Interviewer: What is the target, and where does the binder sit?

Designer: It is a peptidyl-prolyl cis-trans isomerase from a Planctomycetaceae bacterium. The site combines a hydrophobic pocket with a strand-and-loop stretch carrying acidic side chains. Every structure and outcome here is a prediction, with no measured affinity behind it.

Interviewer: The target sequence is MTESTTKTIDFGDCVQIHYTSKSLEGSIIETSARRDPFEFIVGADDVVPGLSKGLIGLSQGDKHSLAIPADQAFGKHNPDLIQSVSRLFVRQNVQAGDQLIAEVEGAPLDVWVQKVFEDEVQLDANHPLAGETLLIDIEIVHVESAEAAQTG

The starting antibody Fv is VH: QVQLVQSGAEVKKPGSSVKVSCKASGGTLSNTVVSWVRQAPGQGLEWMGWIDPSSGNTNYAQKFQGRVIITADESSNTAYMELNSLKSEDTAVYYCAKREKRIFGPLVIKKPEFKVIWGQGTMVTVSS VL: DIVLTQTPLSLPVSLGDQASISCRSSQSIVDISGTILLHWYLQKPGQSPKLLIYKVSNRASGVPDRFSGSGSGTDFTLKISRVEAEDLGVYFCSQTNALMQTTFGAGTKLELK

Structure prediction before any mutation:
């Protein structure tokens, strides 16, 4: 029986996980099964907060399943991110469902055409999972404390 | 670290075409937007268009619509700009420039650093 | 079409002077979320443009704090608090719309008296 040195995950730690994420409807969104583990800093601004919170107290080798409600994931669908642009700025044959690139919060982003009108095109810049609960099956591959993660 | 290296200078006759390449090294064109901008001698900068290499989507400035073709090949990490029906006023230095896209992953909302990487420029001279 | 008007087109200075360059847009332009994408570049002879200021007032990485940007709506200003020799060159403003279409100002040449 191998005694584990039990480092438990806390905010600021660097973790590596394998995961499979799904919608509530059962659609697999993404899996790391054929790739390197996903590495991130727990509590970082660029990961969904429900993931970070759900890992607190777990240890390397743990397997865990989370249901992350929308307010801890990508939030509600934001109607302010549905905007119209002039038809003159898009290609003539644009159709609903087409993917374009737009500036959102100062960064280029994939957006999708919602509706095409005579003089304008309505774009949706929301995350595809806005408003959704995120289901994630997780395996903790590695845990590294904040100090150790700082050594270069 | 990331560099955009463009093809060499070209001399062209009116009515012909030119195709300028822009290869990324030390990074990838995946998840970027590549723009083309030109500068006639002694003049300002003029945006021509952009491409999303991953999707092939393009957007062209109205002035160049019908004459410019912007393409990309992710496997060779290279973008291209072709300008047809050349005229003497097309004599310019042609630059590529890239920006990182924001990427939505199922767990991640990454906002890229605001950074613009420019190629060194390619002089295209159109003369009889 | 969007027009960016820079003034002055030529700005002779002595080293150590303050410098101020204006950029006026013919229309108020914002991205999908309402962000003003007004940027400033410096181009030295024989070189590609280098980003100085992005989104009106944010200094790009490595840009000294003697450079500052300000403005709102259609009126924007780049200031250099104390001009150094390395600051000489042509300054361009640019503005990007929601579909990443970009317009450049004609440029302001910062040069020694």
């Amino acid at each position: 029986m191998t005694e584990s040195t039990t480092k438990t995950i806390d905010f600021g730690d660097c973790v590596q996980i394998h995961y499979t994420s799904k919608s509530l409807e059962g659609s697999i969104i993404e899996t790391s099964a054929r790739r390197d583990p996903f590495e991130f800093i727990v509590g970082a601004d660029d990961v969904v907060p429900g993931l970070s919170k759900g890992l607190i107290g777990l240890s390397q080798g743990d397997k865990h399943s989370l249901a992350i409600p929308a307010d801890q994931a990508f939030g509600k669908h934001n109607p302010d991110l549905i905007q119209s642009v002039s038809r003159l700025f898009v290609r003539q044959n644009v159709q609903a469902g087409d993917q374009l690139i737009a500036e959102v919060e100062g960064a280029p982003l994939d957006v999708w055409v919602q509706k095409v009108f005579e003089d304008e095109v309505q774009l949706d810049a929301n995350h595809p999972l806005a408003g959704e609960t995120l289901l994630i099956d997780i395996e903790i591959v590695h845990v590294e404390s904040a100090e150790a993660a700082q050594t270069g | 670290q990331v560099q955009l290296v463009q093809s060499g200078a070209e001399v062209k006759k009116p009515g012909s075409s030119v195709k300028v390449s822009c290869k990324a090294s030390g990074g990838t064109l995946s998840n970027t937007v590549v723009s083309w901008v030109r500068q006639a001698p002694g003049q300002g900068l003029e945006w021509m268009g952009w491409i999303d290499p991953s999707s092939g989507n393009t957007n062209y400035a109205q002035k160049f619509q019908g004459r410019v073709i912007i393409t990309a090949d992710e496997s060779s990490n290279t973008a291209y700009m072709e300008l047809n029906s050349l005229k003497s006023e097309d004599t310019a230095v042609y630059y590529c420039a890239k920006r990182e896209k924001r990427i939505f992953g199922p767990l991640v909302i990454k906002k890229p650093e605001f950074k613009v990487i420019w190629g060194q420029g390619t002089m295209v001279t159109v003369s009889s | 079409d969007i027009v960016l008007t820079q003034t002055p087109l030529s700005l002779p200075v002595s080293l150590g002077d303050q410098a101020s360059i204006s950029c006026r847009s013919s229309q108020s332009i914002v991205d999908i979320s309402g962000t003003i994408l007004l940027h400033w570049y410096l181009q030295k002879p024989g070189q590609s443009p280098k980003l100085l200021i992005y989104k009106v007032s944010n200094r790009a990485s490595g840009v000294p704090d003697r450079f500052s940007g300000s403005g709102s709506g259609t009126d924007f200003t780049l200031k250099i608090s104390r001009v150094e020799a390395e600051d000489l060159g042509v300054y361009f403003c640019s503005q990007t719309n929601a579909l990443m279409q970009t317009t450049f100002g004609a440029g302001t040449k910062l040069e020694l008296k």

Numbering is sequential along each chain. H: marks the heavy chain, L: the light, and unprefixed residues are the target's. Should I worry about H:Arg99Trp?

Designer: Yes, binding is predicted to worsen. In CDR-H3, the arginine forms a salt bridge with Glu103, hydrogen-bonds to the Gly106 backbone and rests against Pro108. Tryptophan only grazes Pro108, so its bulk apparently cannot replace those polar links.

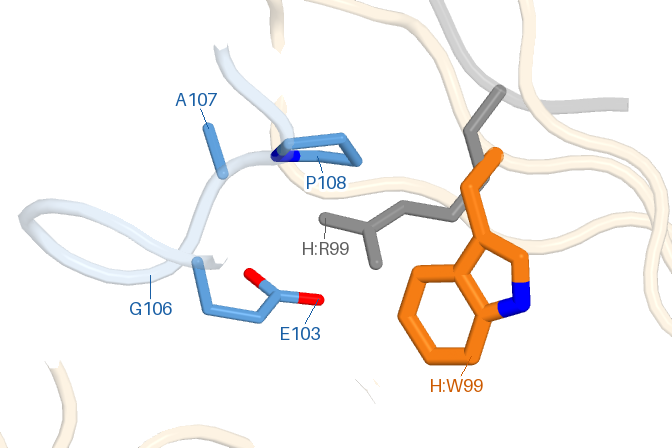
H:Arg99Trp, with the old side chain gray, the new one orange, and target residues Glu103, Gly106 and Pro108 blue. The close-ups each come from a single predicted structure, whose polar contacts are dashed; the discussion ignores those that don't recur across predictions.

Interviewer: Do H:Arg99Tyr, H:Glu100Ile and L:Leu99Arg together hurt or help?

Designer: They hurt predicted binding badly, and no reliable pose emerges. Removing the Glu103 salt bridge may contribute, as may putting a charge where L:Leu99 meets hydrophobic Val85 and Phe89. H:Glu100 only skims Pro108 to begin with.

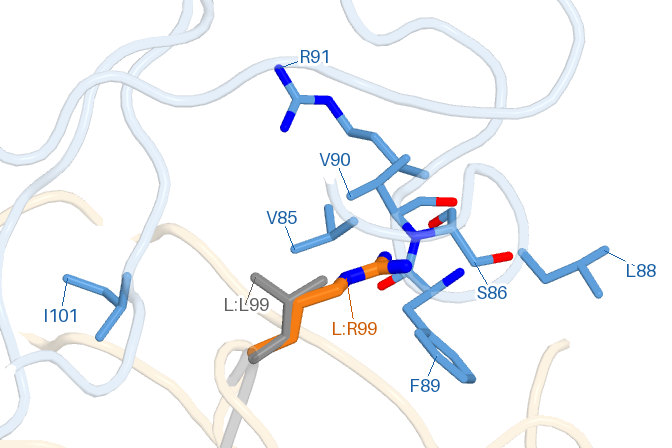
L:Leu99Arg laid onto the earlier pose, near Val85, Phe89 and Ile101.

Interviewer: Tell me if H:Arg99Phe, H:Lys111Asn and L:Ile32Glu compromise binding.

Designer: Yes, severely in the prediction, again without a trustworthy pose. Phenylalanine cannot pair with Glu103, and glutamate probably suits the spot L:Ile32 fills beside Ala102, Glu103 and Val104 poorly. H:Lys111 has no stable contact to lose. The starting design remains the incumbent.

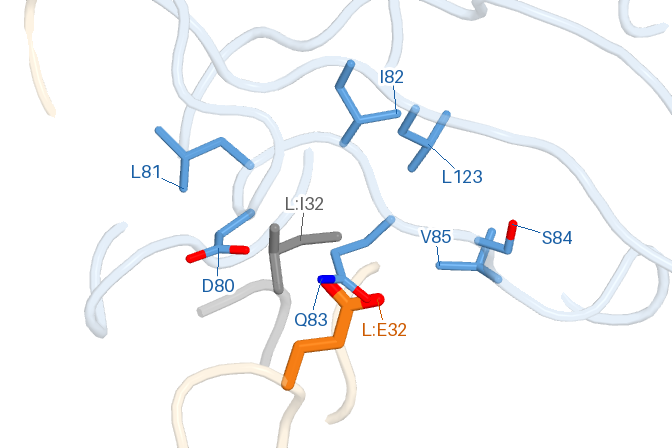
L:Ile32Glu laid onto the earlier pose, near Gln83, Val85 and Leu123.

Interviewer: Might H:Arg102Tyr, H:Leu107Phe and L:Ile32Phe wreck binding?

Designer: No, they are expected to enhance it, and this candidate becomes the incumbent. H:Tyr102 gives up a salt bridge with Glu105, but hydrogen-bonds to the Val104 backbone and adds contact with Ala107. H:Phe107 keeps leucine's pocket partners, Tyr19, Phe38, Leu51 and Ile136. L:Phe32 extends to Val85, Leu123 and Ala125. The rings plausibly fill these surfaces better, though no mutation can take sole credit.

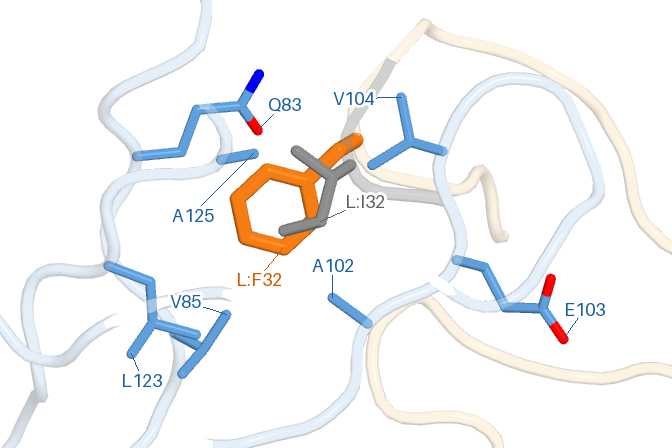
L:Ile32Phe among Gln83, Val85, Val104, Leu123 and Ala125.

Interviewer: Does H:Phe104Lys hurt or help?

Designer: Neither, by prediction, so the incumbent stays. Ring contacts with Leu109 and His127 give way to a salt bridge with Asp110, seemingly an even trade.

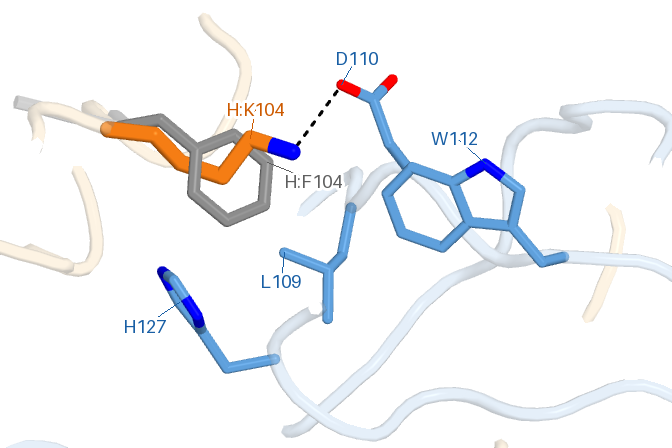
H:Phe104Lys beside Leu109, Asp110, Trp112 and His127.

Interviewer: Do H:Phe114Val, L:Thr35Phe and L:Gln101Arg compromise binding?

Designer: No, modelled binding is about the same, and they are not kept. H:Val114 still only brushes Gly106, and L:Arg101 still lies against Phe89. L:Phe35 settles against Glu105, but L:Asp31 and L:Phe32 lose hydrogen bonds to the target's backbone, perhaps cancelling the gain.

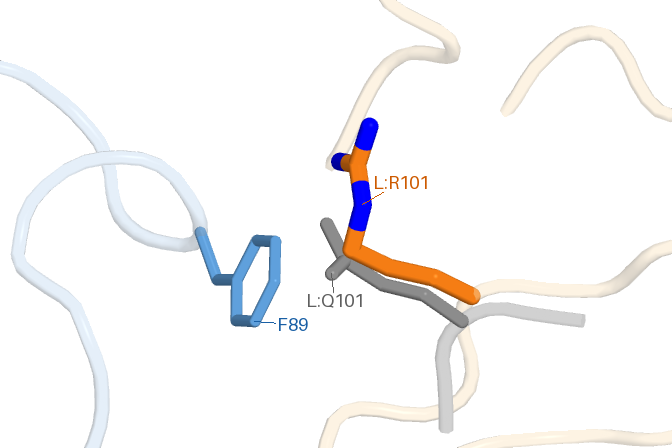
L:Gln101Arg beside Phe89.

Interviewer: Should I be concerned about H:Asn59Asp, L:Thr35Ala and L:Lys55Arg?

Designer: No, they seem to leave predicted binding alone, so the incumbent stands. H:Asp59 loses the hydrogen bond to the Phe89 backbone, which suggests that bond is dispensable. L:Ala35 drops a glancing contact with Glu105 and Gly106, while L:Arg55 keeps one.

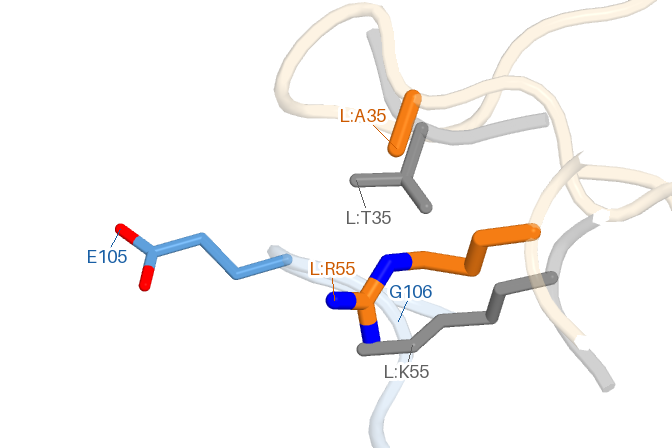
L:Lys55Arg and L:Thr35Ala near Glu105 and Gly106.

Interviewer: Say whether H:Val108Tyr hurts or helps.

Designer: It helps computed binding greatly and joins the incumbent. Valine touches Asp46, whereas tyrosine lies against Phe38 and Val47, so the larger ring probably covers hydrophobic surface that valine misses. Nearby, H:Phe104 gains Trp112 and Pro128. Here the improvement traces to a single mutation.

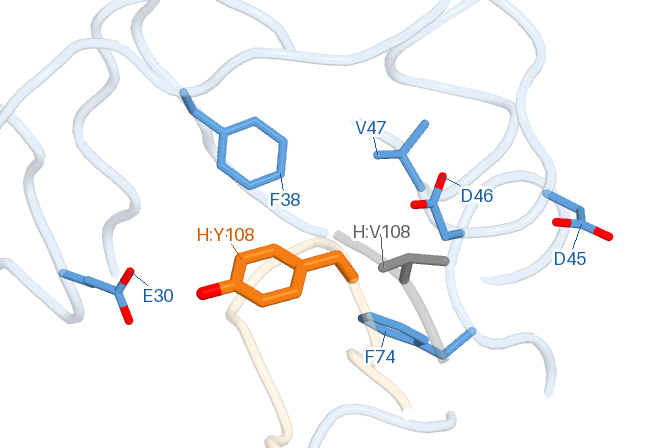
H:Val108Tyr with Phe38, Asp46 and Val47.

Interviewer: Tell me if H:Phe107Leu, H:Lys111Thr and L:Met100Tyr compromise binding.

Designer: Yes, predicted binding is weaker. Leucine stays in the pocket but loses Phe38. In the incumbent, H:Lys111 holds Glu105 through a salt bridge and a hydrogen bond to its backbone, and threonine does neither. L:Tyr100 keeps methionine's partners, so I suspect the heavy-chain mutations.

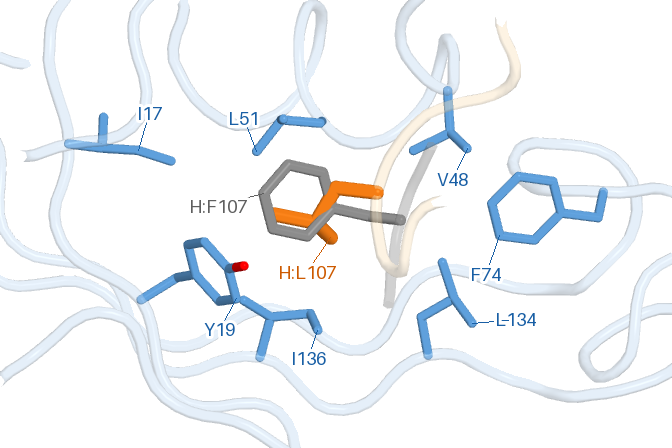
H:Phe107Leu among Tyr19, Val48, Leu51 and Ile136.

Interviewer: Could H:Lys101Leu, H:Gly105Tyr and H:Pro106Asn wreck binding?

Designer: Yes, it is predicted to worsen sharply. H:Leu101 adds hydrophobic contacts but forfeits the Asp110 salt bridge. H:Tyr105 loses glycine's backbone hydrogen bond to His127 and hardly engages anything. H:Asn106 hydrogen-bonds to Glu30 but leaves Ser21, and removing proline may loosen the loop.

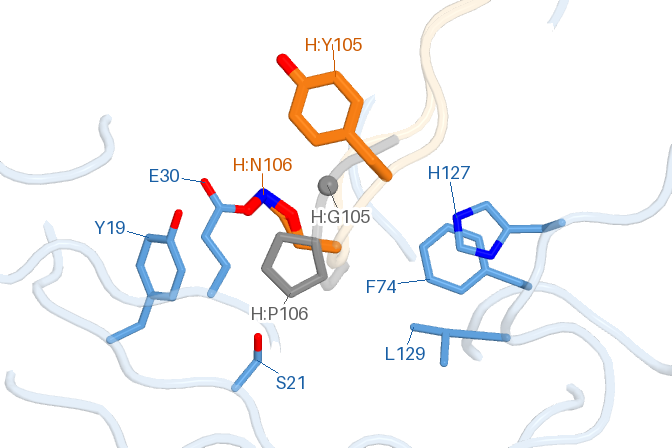
H:Pro106Asn and H:Gly105Tyr near Ser21, Glu30, Phe74 and His127.

Interviewer: Do H:Gly105Ser, L:Ser33Tyr and L:Leu99Tyr help or hurt?

Designer: They hurt a great deal in the prediction. H:Ser105 keeps the His127 bond, and L:Tyr99 keeps Val85 and Phe89. L:Tyr33 gains Val104 but loses serine's hydrogen bond to the Glu105 backbone, and the H:Lys111 salt bridge also goes. A looser hold on Glu105 may matter, but the contacts don't fully explain so large a drop.

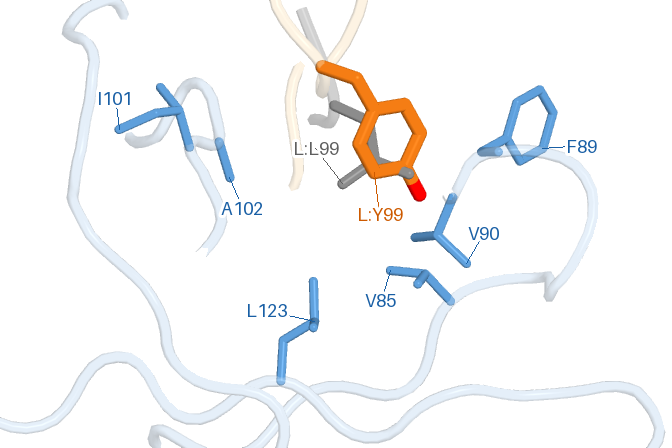
L:Leu99Tyr beside Val85, Phe89 and Ile101.

Interviewer: Is binding compromised by H:Arg99Gln, H:Phe104Arg and H:Pro106Arg?

Designer: Yes, this candidate is modelled as weaker. H:Gln99 retains Pro108 but loses Glu103 and Gly106, the likeliest cost. H:Arg104 keeps much of the ring's packing and hydrogen-bonds to the Asp110 backbone. H:Arg106 exchanges Ser21 for Ile29 and Leu129.

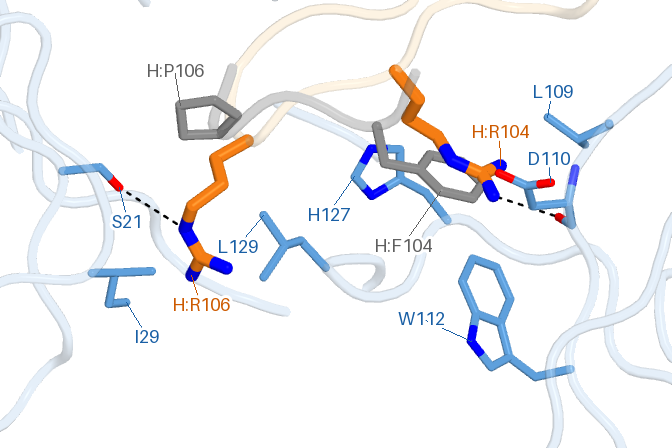
H:Phe104Arg and H:Pro106Arg with Ile29, Asp110, Trp112 and Leu129.

Interviewer: Should H:Val33Ile, H:Gly105Trp and H:Tyr108Leu worry me?

Designer: Yes, binding is expected to worsen. H:Ile33 keeps Ile101 and Pro108, while H:Trp105 swaps the His127 bond for one to Glu30. H:Leu108 still reaches Phe38 and Val47, though perhaps less snugly than a ring. The contacts leave the cause unsettled.

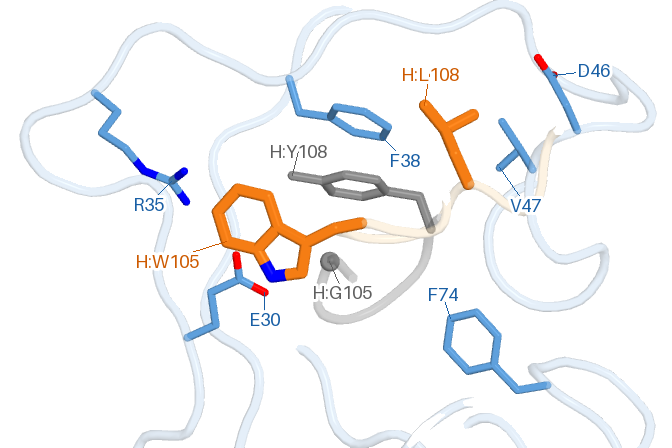
H:Tyr108Leu and H:Gly105Trp near Glu30, Phe38, Asp46 and Val47.

Interviewer: Say whether H:Glu100Trp, H:Phe104Leu and L:Phe32Ser hurt or help.

Designer: They hurt predicted binding severely, leaving no dependable pose. Serine probably cannot fill the space L:Phe32 occupies among Val85, Val104 and Leu123. But H:Leu104 also replaces a well-packed ring, and H:Trp100 adds bulk near Pro108, so the blame may be shared.

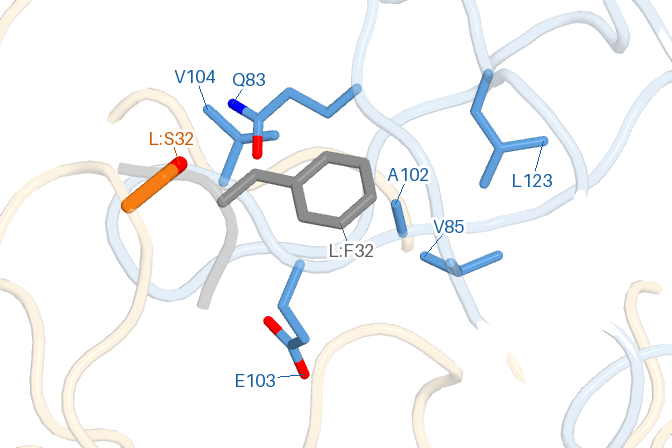
L:Phe32Ser laid onto the earlier pose, among Gln83, Val85, Val104 and Leu123.

Interviewer: Tell me if H:Phe104Arg, H:Gly105Arg and H:Phe114Tyr compromise binding.

Designer: They don't; they strengthen predicted binding and are carried forward. H:Arg104 lies along Leu109, Trp112, His127 and Pro128 and bonds to the Asp110 backbone. H:Arg105 preserves the His127 bond, adds one to Tyr19 and contacts Phe38, despite the like charge of nearby Arg35. H:Tyr114 still just grazes Gly106, so the arginines seem the likelier contributors, though neither is isolated.

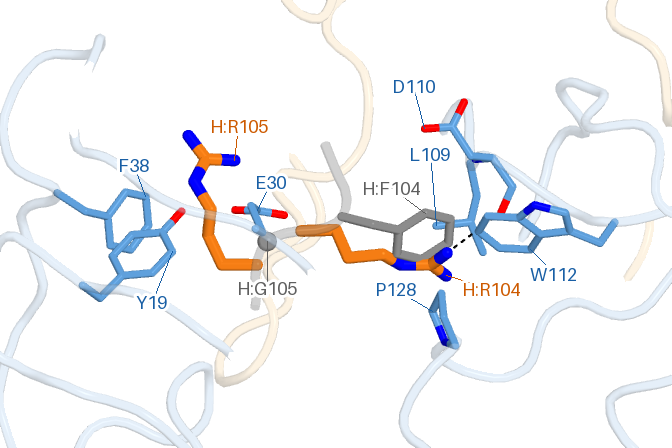
H:Phe104Arg and H:Gly105Arg with Tyr19, Phe38, Asp110 and Trp112.

Interviewer: Which design comes out best overall?

Designer: That candidate, predicted to bind far better than the start, with a confidently modelled interface. It carries H:Arg102Tyr, H:Phe104Arg, H:Gly105Arg, H:Leu107Phe, H:Val108Tyr, H:Phe114Tyr and L:Ile32Phe.

Its sequence is VH: QVQLVQSGAEVKKPGSSVKVSCKASGGTLSNTVVSWVRQAPGQGLEWMGWIDPSSGNTNYAQKFQGRVIITADESSNTAYMELNSLKSEDTAVYYCAKREKYIRRPFYIKKPEYKVIWGQGTMVTVSS VL: DIVLTQTPLSLPVSLGDQASISCRSSQSIVDFSGTILLHWYLQKPGQSPKLLIYKVSNRASGVPDRFSGSGSGTDFTLKISRVEAEDLGVYFCSQTNALMQTTFGAGTKLELK

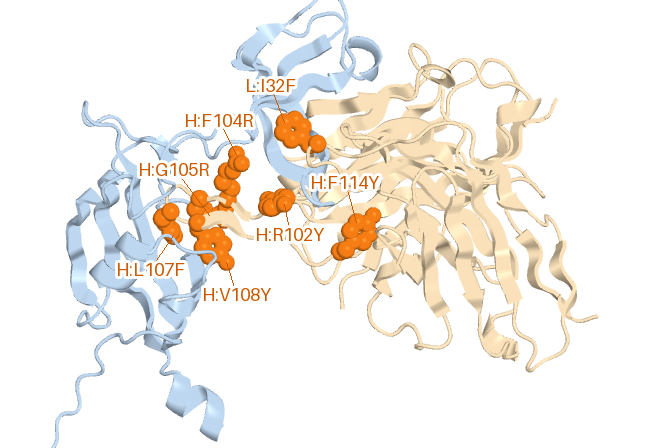
The final complex, with the target pale blue, the binder pale orange and side chains that differ from the start as orange spheres.

Interviewer: What does this target want from a binder?

Designer: The predictions favor aromatic side chains against its hydrophobic surfaces. The clearest case is H:Tyr108 on Phe38 and Val47. H:Phe107 in the pocket, H:Tyr102 by Ala107 and L:Phe32 by Val104 are supported as a group. Along the acidic stretch, they favor H:Arg99 for Glu103 and, less certainly, H:Lys101 for Asp110 and H:Lys111 for Glu105.

H:104 accepts phenylalanine or a long basic side chain. At H:105, size alone seems insufficient: the favored arginine keeps the His127 bond while reaching Tyr19, whereas serine, tyrosine and tryptophan appear only in weaker candidates. H:114 and L:35 look tolerant. The predictions argue against replacing H:Arg99 and, more tentatively, against shrinking the rings at H:107 and H:108 or putting a small polar or acidic residue at L:32.